# Reading a minibinder interface on RsfS

The binder covered a stretch of ribosomal silencing factor RsfS, from a Paracoccaceae bacterium, where strands meet an aromatic helical patch and acidic side chains line the edge.

Target sequence: MQEKSQKTLSTIRDCLEDNKAFDIIEIDLKGKTEEADFMLIATGSSKTQISAISQKVMIKLKKEKVLSKIEGIDNCDWVLIDAGDVILNLFKKEVRNFYDLEKFWGSSF

Starting minibinder, 83 residues: MDKEQLLKKIRQQEKKSKESSGSGSGRSPVFYVLVILAKVSLEQAKIFLKKELEIVREIKNEKAEEELQELLKEFEEAIKQEQ

Co-folded model of the target and the binder:
């Protein structure tokens, strides 16, 4: 359970780093929602890079038998991968700055 | 309309967005995040929806604007019912 979400988080984070996604942040969602334990937000340099990273993440999740869903792959301005306990959001820089998704989850305890 | 009916409507809008994209491509991340936020806070979900409405207005997508404005009204009604 807790170890599973940390493993999934590590798998995705490593894939993002290995493939040069940048400005990677992790948001701990425990205590805020039951939809997931973590949200990852990262920036890709181009639509092509975002597409490539997204496909590699899906392949790695499948190898680890993590059921996952992908949204936005056809446009690649913003790709969302729901890996159950972890939700990845991979953006082009300008799209990330507009939505400012990380502000919606707050950090106050 | 209560929160559960609102969540179902958002998922239906997600399907319609996919069908209207013209290529039969994947679902919009916007509606996915909207569902997640709505389960936590209808107020936060409404704020997020307003951001998407800004984009839709800037690109002059009148059909999408009309759909999002209707959804915004549903959020306002659901928020009143929680009070």
């Amino acid at each position: 359970m807790q170890e599973k979400s940390q493993k999934t988080l590590s798998t995705i984070r490593d894939c993002l780093e290995d493939n040069k996604a940048f400005d990677i942040i992790e948001i701990d969602l425990k205590g805020k929602t039951e939809e997931a334990d973590f949200m990852l937000i990262a920036t890709g340099s181009s639509k092509t890079q975002i597409s490539a990273i997204s496909q590699k993440v899906m392949i790695k999740l499948k190898k680890e038998k993590v059921l996952s869903k992908i949204e936005g792959i056809d446009n690649c301005d913003w790709v969302l991968i729901d890996a159950g306990d972890v939700i990845l959001n991979l953006f082009k820089k300008e799209v990330r700055n507009f939505y400012d998704l990380e502000k919606f989850w707050g950090s106050s305890f | 309309m209560d929160k559960e009916q609102l969540l179902k409507k958002i998922r239906q809008q997600e399907k319609k967005s996919k069908e209207s994209s013209g290529s039969g491509s994947g679902r919009s991340p916007v509606f996915y995040v909207l569902v997640i936020l709505a389960k936590v806070s209808l107020e936060q979900a409404k704020i997020f929806l307003k951001k998407e409405l800004e984009i839709v207005r800037e690109i002059k997508n009148e059909k999408a604007e009309e759909e999002l404005q209707e959804l915004l009204k549903e959020f306002e009604e659901a928020i009143k019912q929680e009070q």

The binder's second helix lay across the target's Trp78, Leu80, Leu101 and Trp105, near acidic Glu35 and Asp82. Its third helix covered the target's Phe98, Tyr99 and Phe104. All structures and outcomes here were computed, not measured. Each candidate carried one binder mutation and was compared with the incumbent, the best design so far.

## 1. Tyrosine 32 to arginine

When introduced into this binder, tyrosine 32 to arginine was predicted to improve binding. In the second helix, tyrosine had packed against the target's Leu80 and Asp82, hydrogen-bonding to the latter. Arginine kept the Leu80 contact and formed salt bridges with Asp82 and Glu35, so its charge probably suited this acidic edge. The binder's Arg11 also paired with Glu35. This candidate became the incumbent.

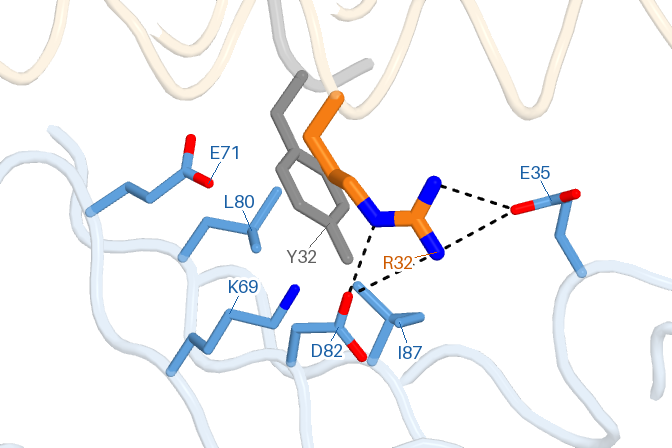
Tyrosine 32 to arginine near the target's Glu35, Leu80 and Asp82, with the old side chain gray, the new one orange and target residues blue. In every panel, a dashed line is a polar contact in that particular model; the discussion ignores those that don't recur across predictions.

## 2. Phenylalanine 48 to serine

Phenylalanine 48 to serine was a setback for predicted binding. From the third helix, phenylalanine had reached the target's Trp78, Tyr99, Leu101 and Phe104. Small, polar serine only grazed Leu101, and neighboring binder residues lost packing too, probably leaving this hydrophobic patch poorly covered.

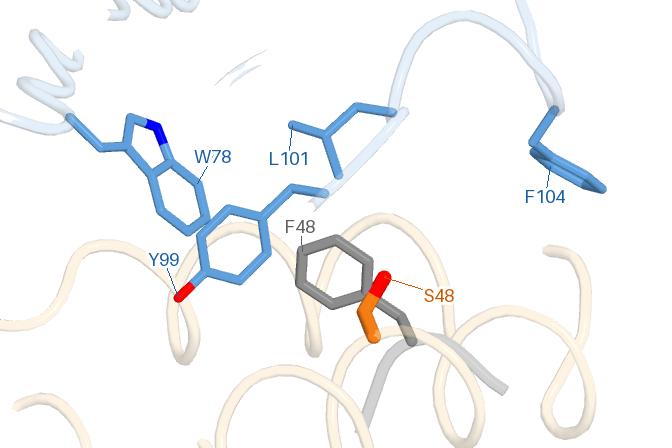
Phenylalanine 48 to serine, with the target's Trp78, Tyr99, Leu101 and Phe104.

## 3. Arginine 32 to proline

The predicted affinity of the arginine 32 to proline variant came out far behind the incumbent's. The complex could no longer be modelled reliably. Proline cannot replace arginine's salt bridges to the target's Glu35 and Asp82, and its ring may also have distorted the helix.

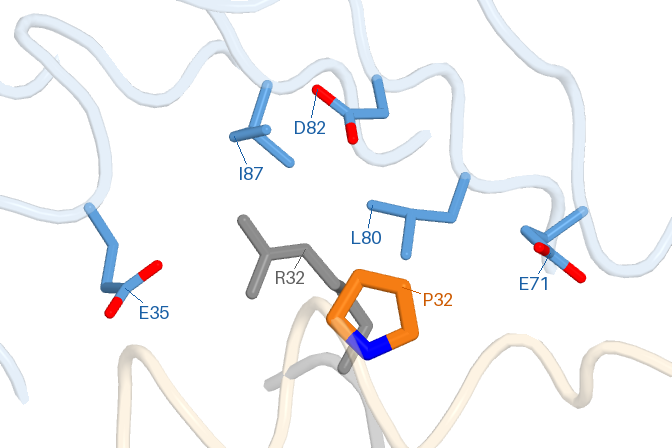
Arginine 32 to proline, with the target's Glu35, Leu80 and Asp82.

## 4. Glutamine 44 to valine

The expected effect of glutamine 44 to valine on affinity was detrimental. Both side chains rested against the target's Phe104 from the third helix, so the local contacts did not explain the result. Farther away, the binder's Val30 lost touch with the target's Trp78.

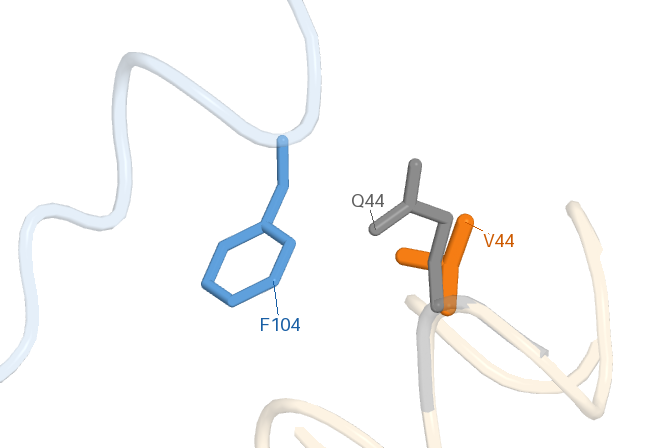
Glutamine 44 to valine beside the target's Phe104.

## 5. Leucine 37 to aspartate

Once introduced, leucine 37 to aspartate was predicted to impair binding. Leucine, in the second helix, had packed against the target's Phe104 and Trp105. Aspartate instead hydrogen-bonded to Trp105, while the binder's Ile47, Phe48 and Lys51 came away from Phe104. The bond probably could not repay the cost of placing a charge among aromatic rings.

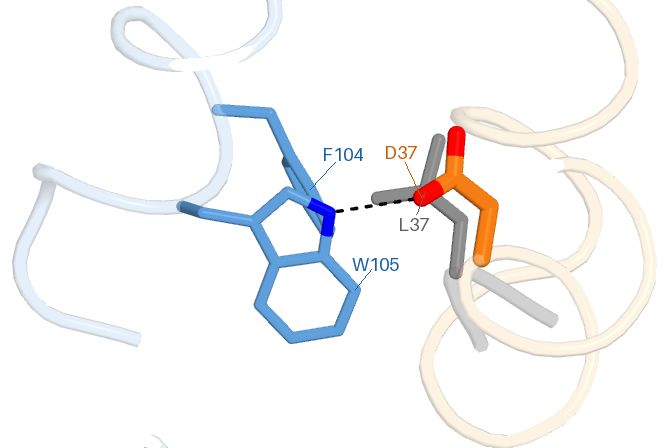
Leucine 37 to aspartate, with the target's Phe104 and Trp105.

## 6. Leucine 37 to asparagine

Leucine 37 to asparagine was a step back for modelled binding. Asparagine only brushed the target's Phe104 and Trp105, where leucine had packed. Since a neutral polar residue also fell short, lost hydrophobic contact was the likely common cause at this position.

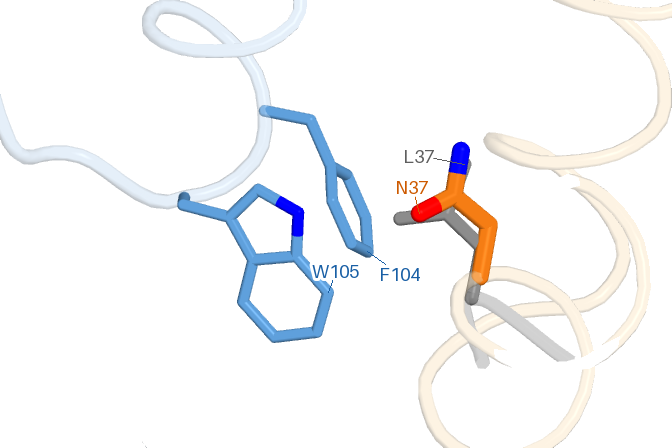
Leucine 37 to asparagine, with the target's Phe104 and Trp105.

## 7. Valine 30 to proline

Set against the incumbent, the valine 30 to proline variant fell far behind in predicted affinity. At the start of the second helix, valine had touched the target's Trp78 and Tyr99; proline touched Trp78 and Leu80. The binder's adjacent Pro29 lost the target's Glu71, Gly72 and Trp78, suggesting that consecutive prolines reshaped the entry into the helix.

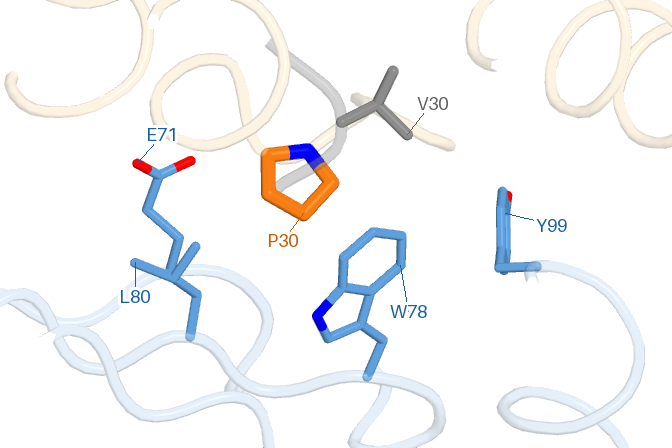
Valine 30 to proline, with the target's Glu71, Trp78, Leu80 and Tyr99.

## 8. Glutamate 54 to glutamine

No real effect on affinity was expected from glutamate 54 to glutamine. In the incumbent's third helix, glutamate had scarcely reached the target's Phe98. Glutamine packed against it, but this peripheral contact apparently mattered little, and the incumbent stayed.

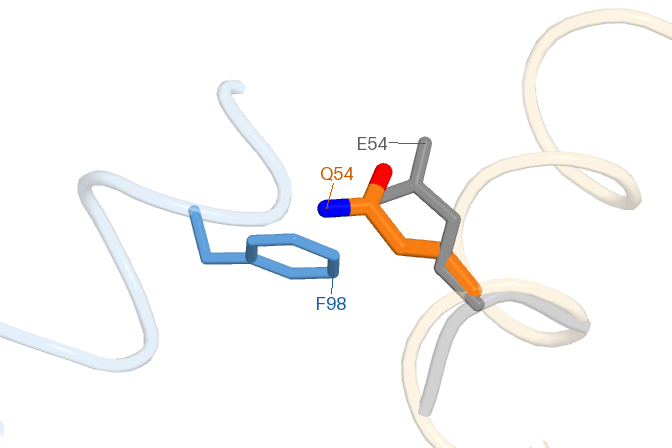
Glutamate 54 to glutamine beside the target's Phe98.

## 9. Glutamate 14 to alanine

When placed in this binder, glutamate 14 to alanine left predicted binding about the same. Glutamate, in the first helix, had sat near the like charge of the target's Glu71, whereas alanine made no lasting contact. Any repulsion was probably mild, and the mutation was not kept.

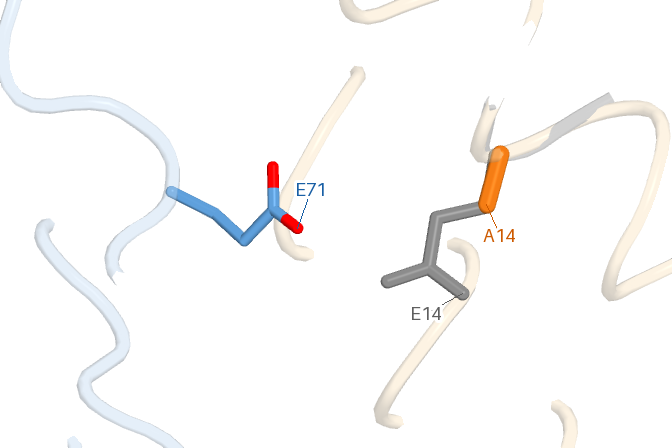
Glutamate 14 to alanine near the target's Glu71.

## 10. Arginine 32 to aspartate

Arginine 32 to aspartate was a large setback for predicted binding, and no dependable pose emerged. A negative charge replaced the positive one that had paired with the target's Glu35 and Asp82, presumably turning attraction into repulsion.

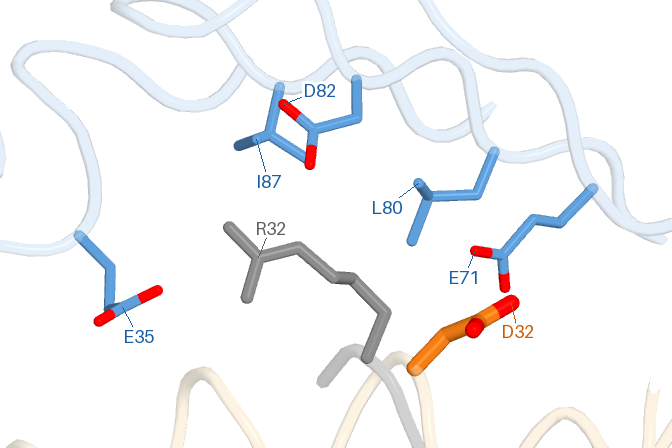
Arginine 32 to aspartate, with the variant laid onto the earlier design's pose near the target's Glu35, Leu80 and Asp82.

## 11. Lysine 51 to leucine

The computed affinity of the lysine 51 to leucine variant trailed the incumbent's. From the third helix, lysine had packed against the target's Phe98, Tyr99 and Phe104 and hydrogen-bonded to the Phe98 backbone. Leucine preserved the packing but could not make the bond, which probably explained the loss.

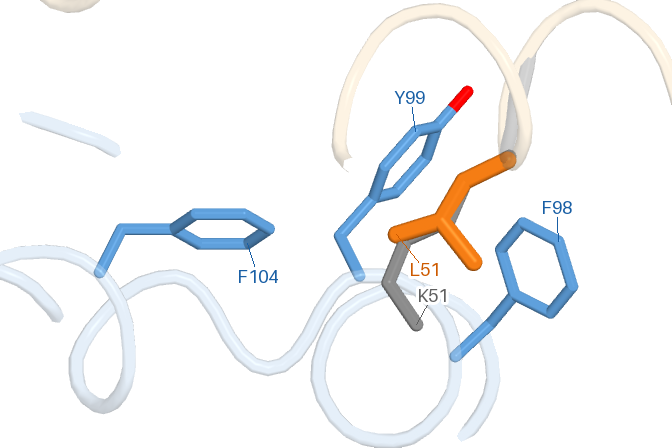
Lysine 51 to leucine, with the target's Phe98, Tyr99 and Phe104.

## 12. Lysine 51 to glutamine

The predicted effect of lysine 51 to glutamine on affinity was unfavorable. Glutamine hydrogen-bonded to the target's Lys103 and Tyr99 backbone, but packed only against Phe98. Like leucine, it lacked lysine's charge and its bond to the Phe98 backbone, and other hydrogen bonds apparently did not compensate.

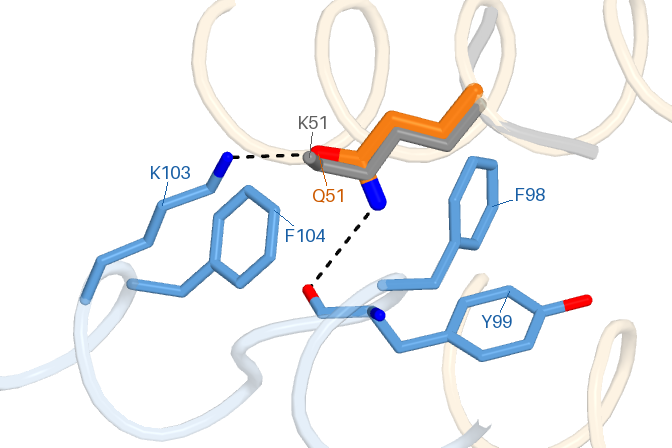
Lysine 51 to glutamine, with the target's Phe98, Tyr99, Lys103 and Phe104.

## 13. Glutamate 52 to asparagine

When introduced, glutamate 52 to asparagine was predicted to weaken binding. Asparagine kept this third-helix position's hydrogen bond to the target's Tyr99 and added packing there. However, the binder's Val30 left the target's Trp78, and its Val33 left Leu101. The shorter side chain may have shifted the binder at the second helix's expense.

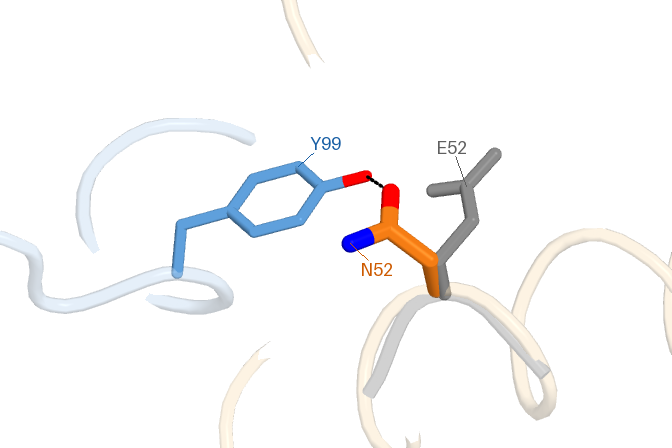
Glutamate 52 to asparagine beside the target's Tyr99.

## 14. Phenylalanine 48 to leucine

Phenylalanine 48 to leucine was a large improvement for predicted binding. Leucine gave up phenylalanine's contact with the target's Trp78 but, unlike serine, still packed against Tyr99, Leu101 and Phe104. In the binder's first helix, Ser17 gained a hydrogen bond to the target's Glu71, and Lys18 met its Lys69.

A smaller side chain that remained hydrophobic may have let the binder settle better, although some packing was lost elsewhere and the contacts only partly explained the gain. This candidate, which retained Arg32, became the incumbent.

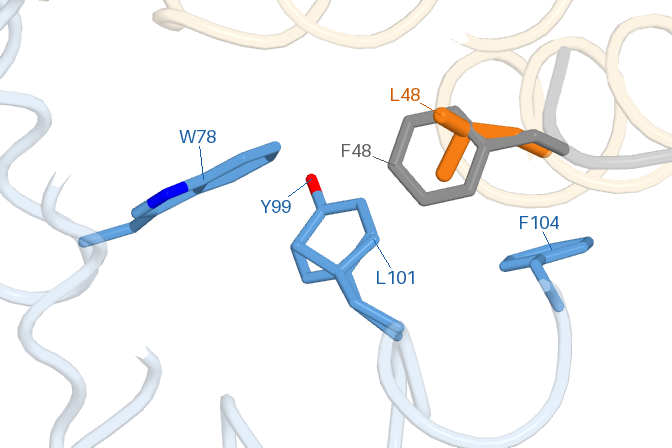
Phenylalanine 48 to leucine, with the target's Trp78, Tyr99, Leu101 and Phe104.

## 15. Arginine 11 to proline

In predicted affinity, the arginine 11 to proline variant came out behind the new incumbent. Arginine had formed a salt bridge with the target's Glu35, while proline had no stable partner. The binder's Ser17 also lost its bond to the target's Glu71, so proline may have disturbed the first helix as well as removing a charge.

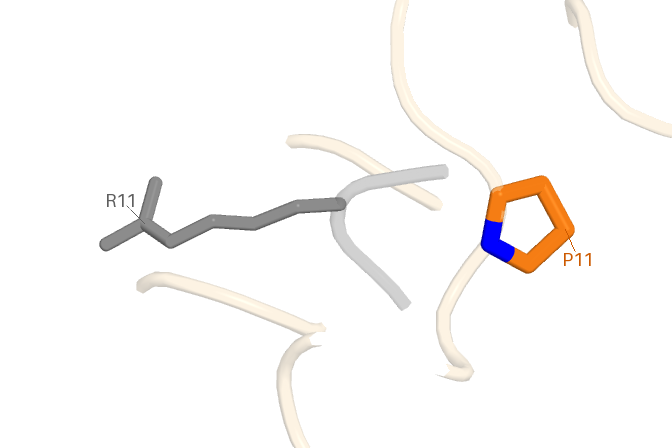
Arginine 11 to proline, with the old binder laid onto the new pose and no target residue close enough to be drawn.

## 16. Glutamine 44 to lysine

The expected effect of glutamine 44 to lysine on affinity was detrimental. Lysine kept glutamine's packing against the target's Phe104 and added a hydrogen bond to its backbone. Yet the binder's Ser17 and Lys18 lost the target's Glu71 and Lys69, respectively. As with valine, contacts changed far from the mutation, and the cause remained unclear.

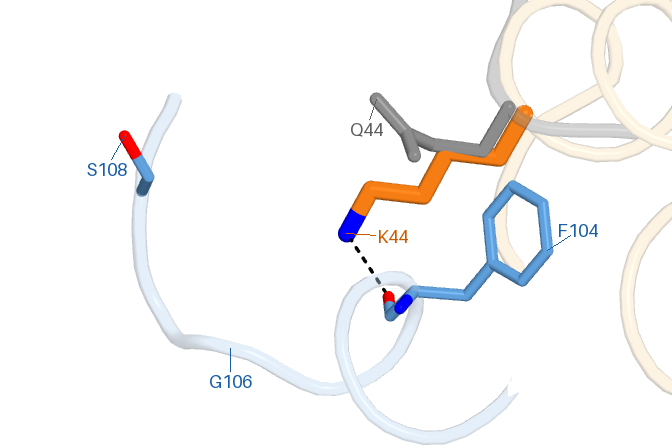
Glutamine 44 to lysine, with the target's Phe104, Gly106 and Ser108.

## What the target asked of a binder

The best design was candidate 14, combining tyrosine 32 to arginine with phenylalanine 48 to leucine. Its predicted binding was far better than the starting design's, and its interface was modelled with confidence.

Final sequence: MDKEQLLKKIRQQEKKSKESSGSGSGRSPVFRVLVILAKVSLEQAKILLKKELEIVREIKNEKAEEELQELLKEFEEAIKQEQ

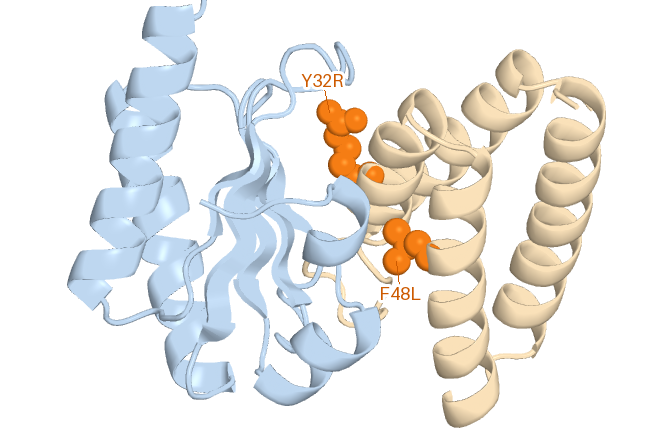
The final complex, with the target pale blue, the binder pale orange and the side chains that differ from the start as orange spheres.

The predictions favored hydrophobic cover for the target's aromatic patch: binder Leu37 against Phe104 and Trp105, Leu48 against Tyr99, Leu101 and Phe104, and Val30 against Trp78. At the acidic edge they favored positive charge, with binder Arg32 bridging the target's Glu35 and Asp82, and Arg11 also reaching Glu35.

They also favored keeping the binder's Lys51, bonded to the target's Phe98 backbone, along with its Glu52 and Gln44. Binder positions 14 and 54 tolerated the mutations tried. The predictions argued against short polar residues at binder positions 37 and 48, negative charge at 32, and proline at 11, 30 or 32.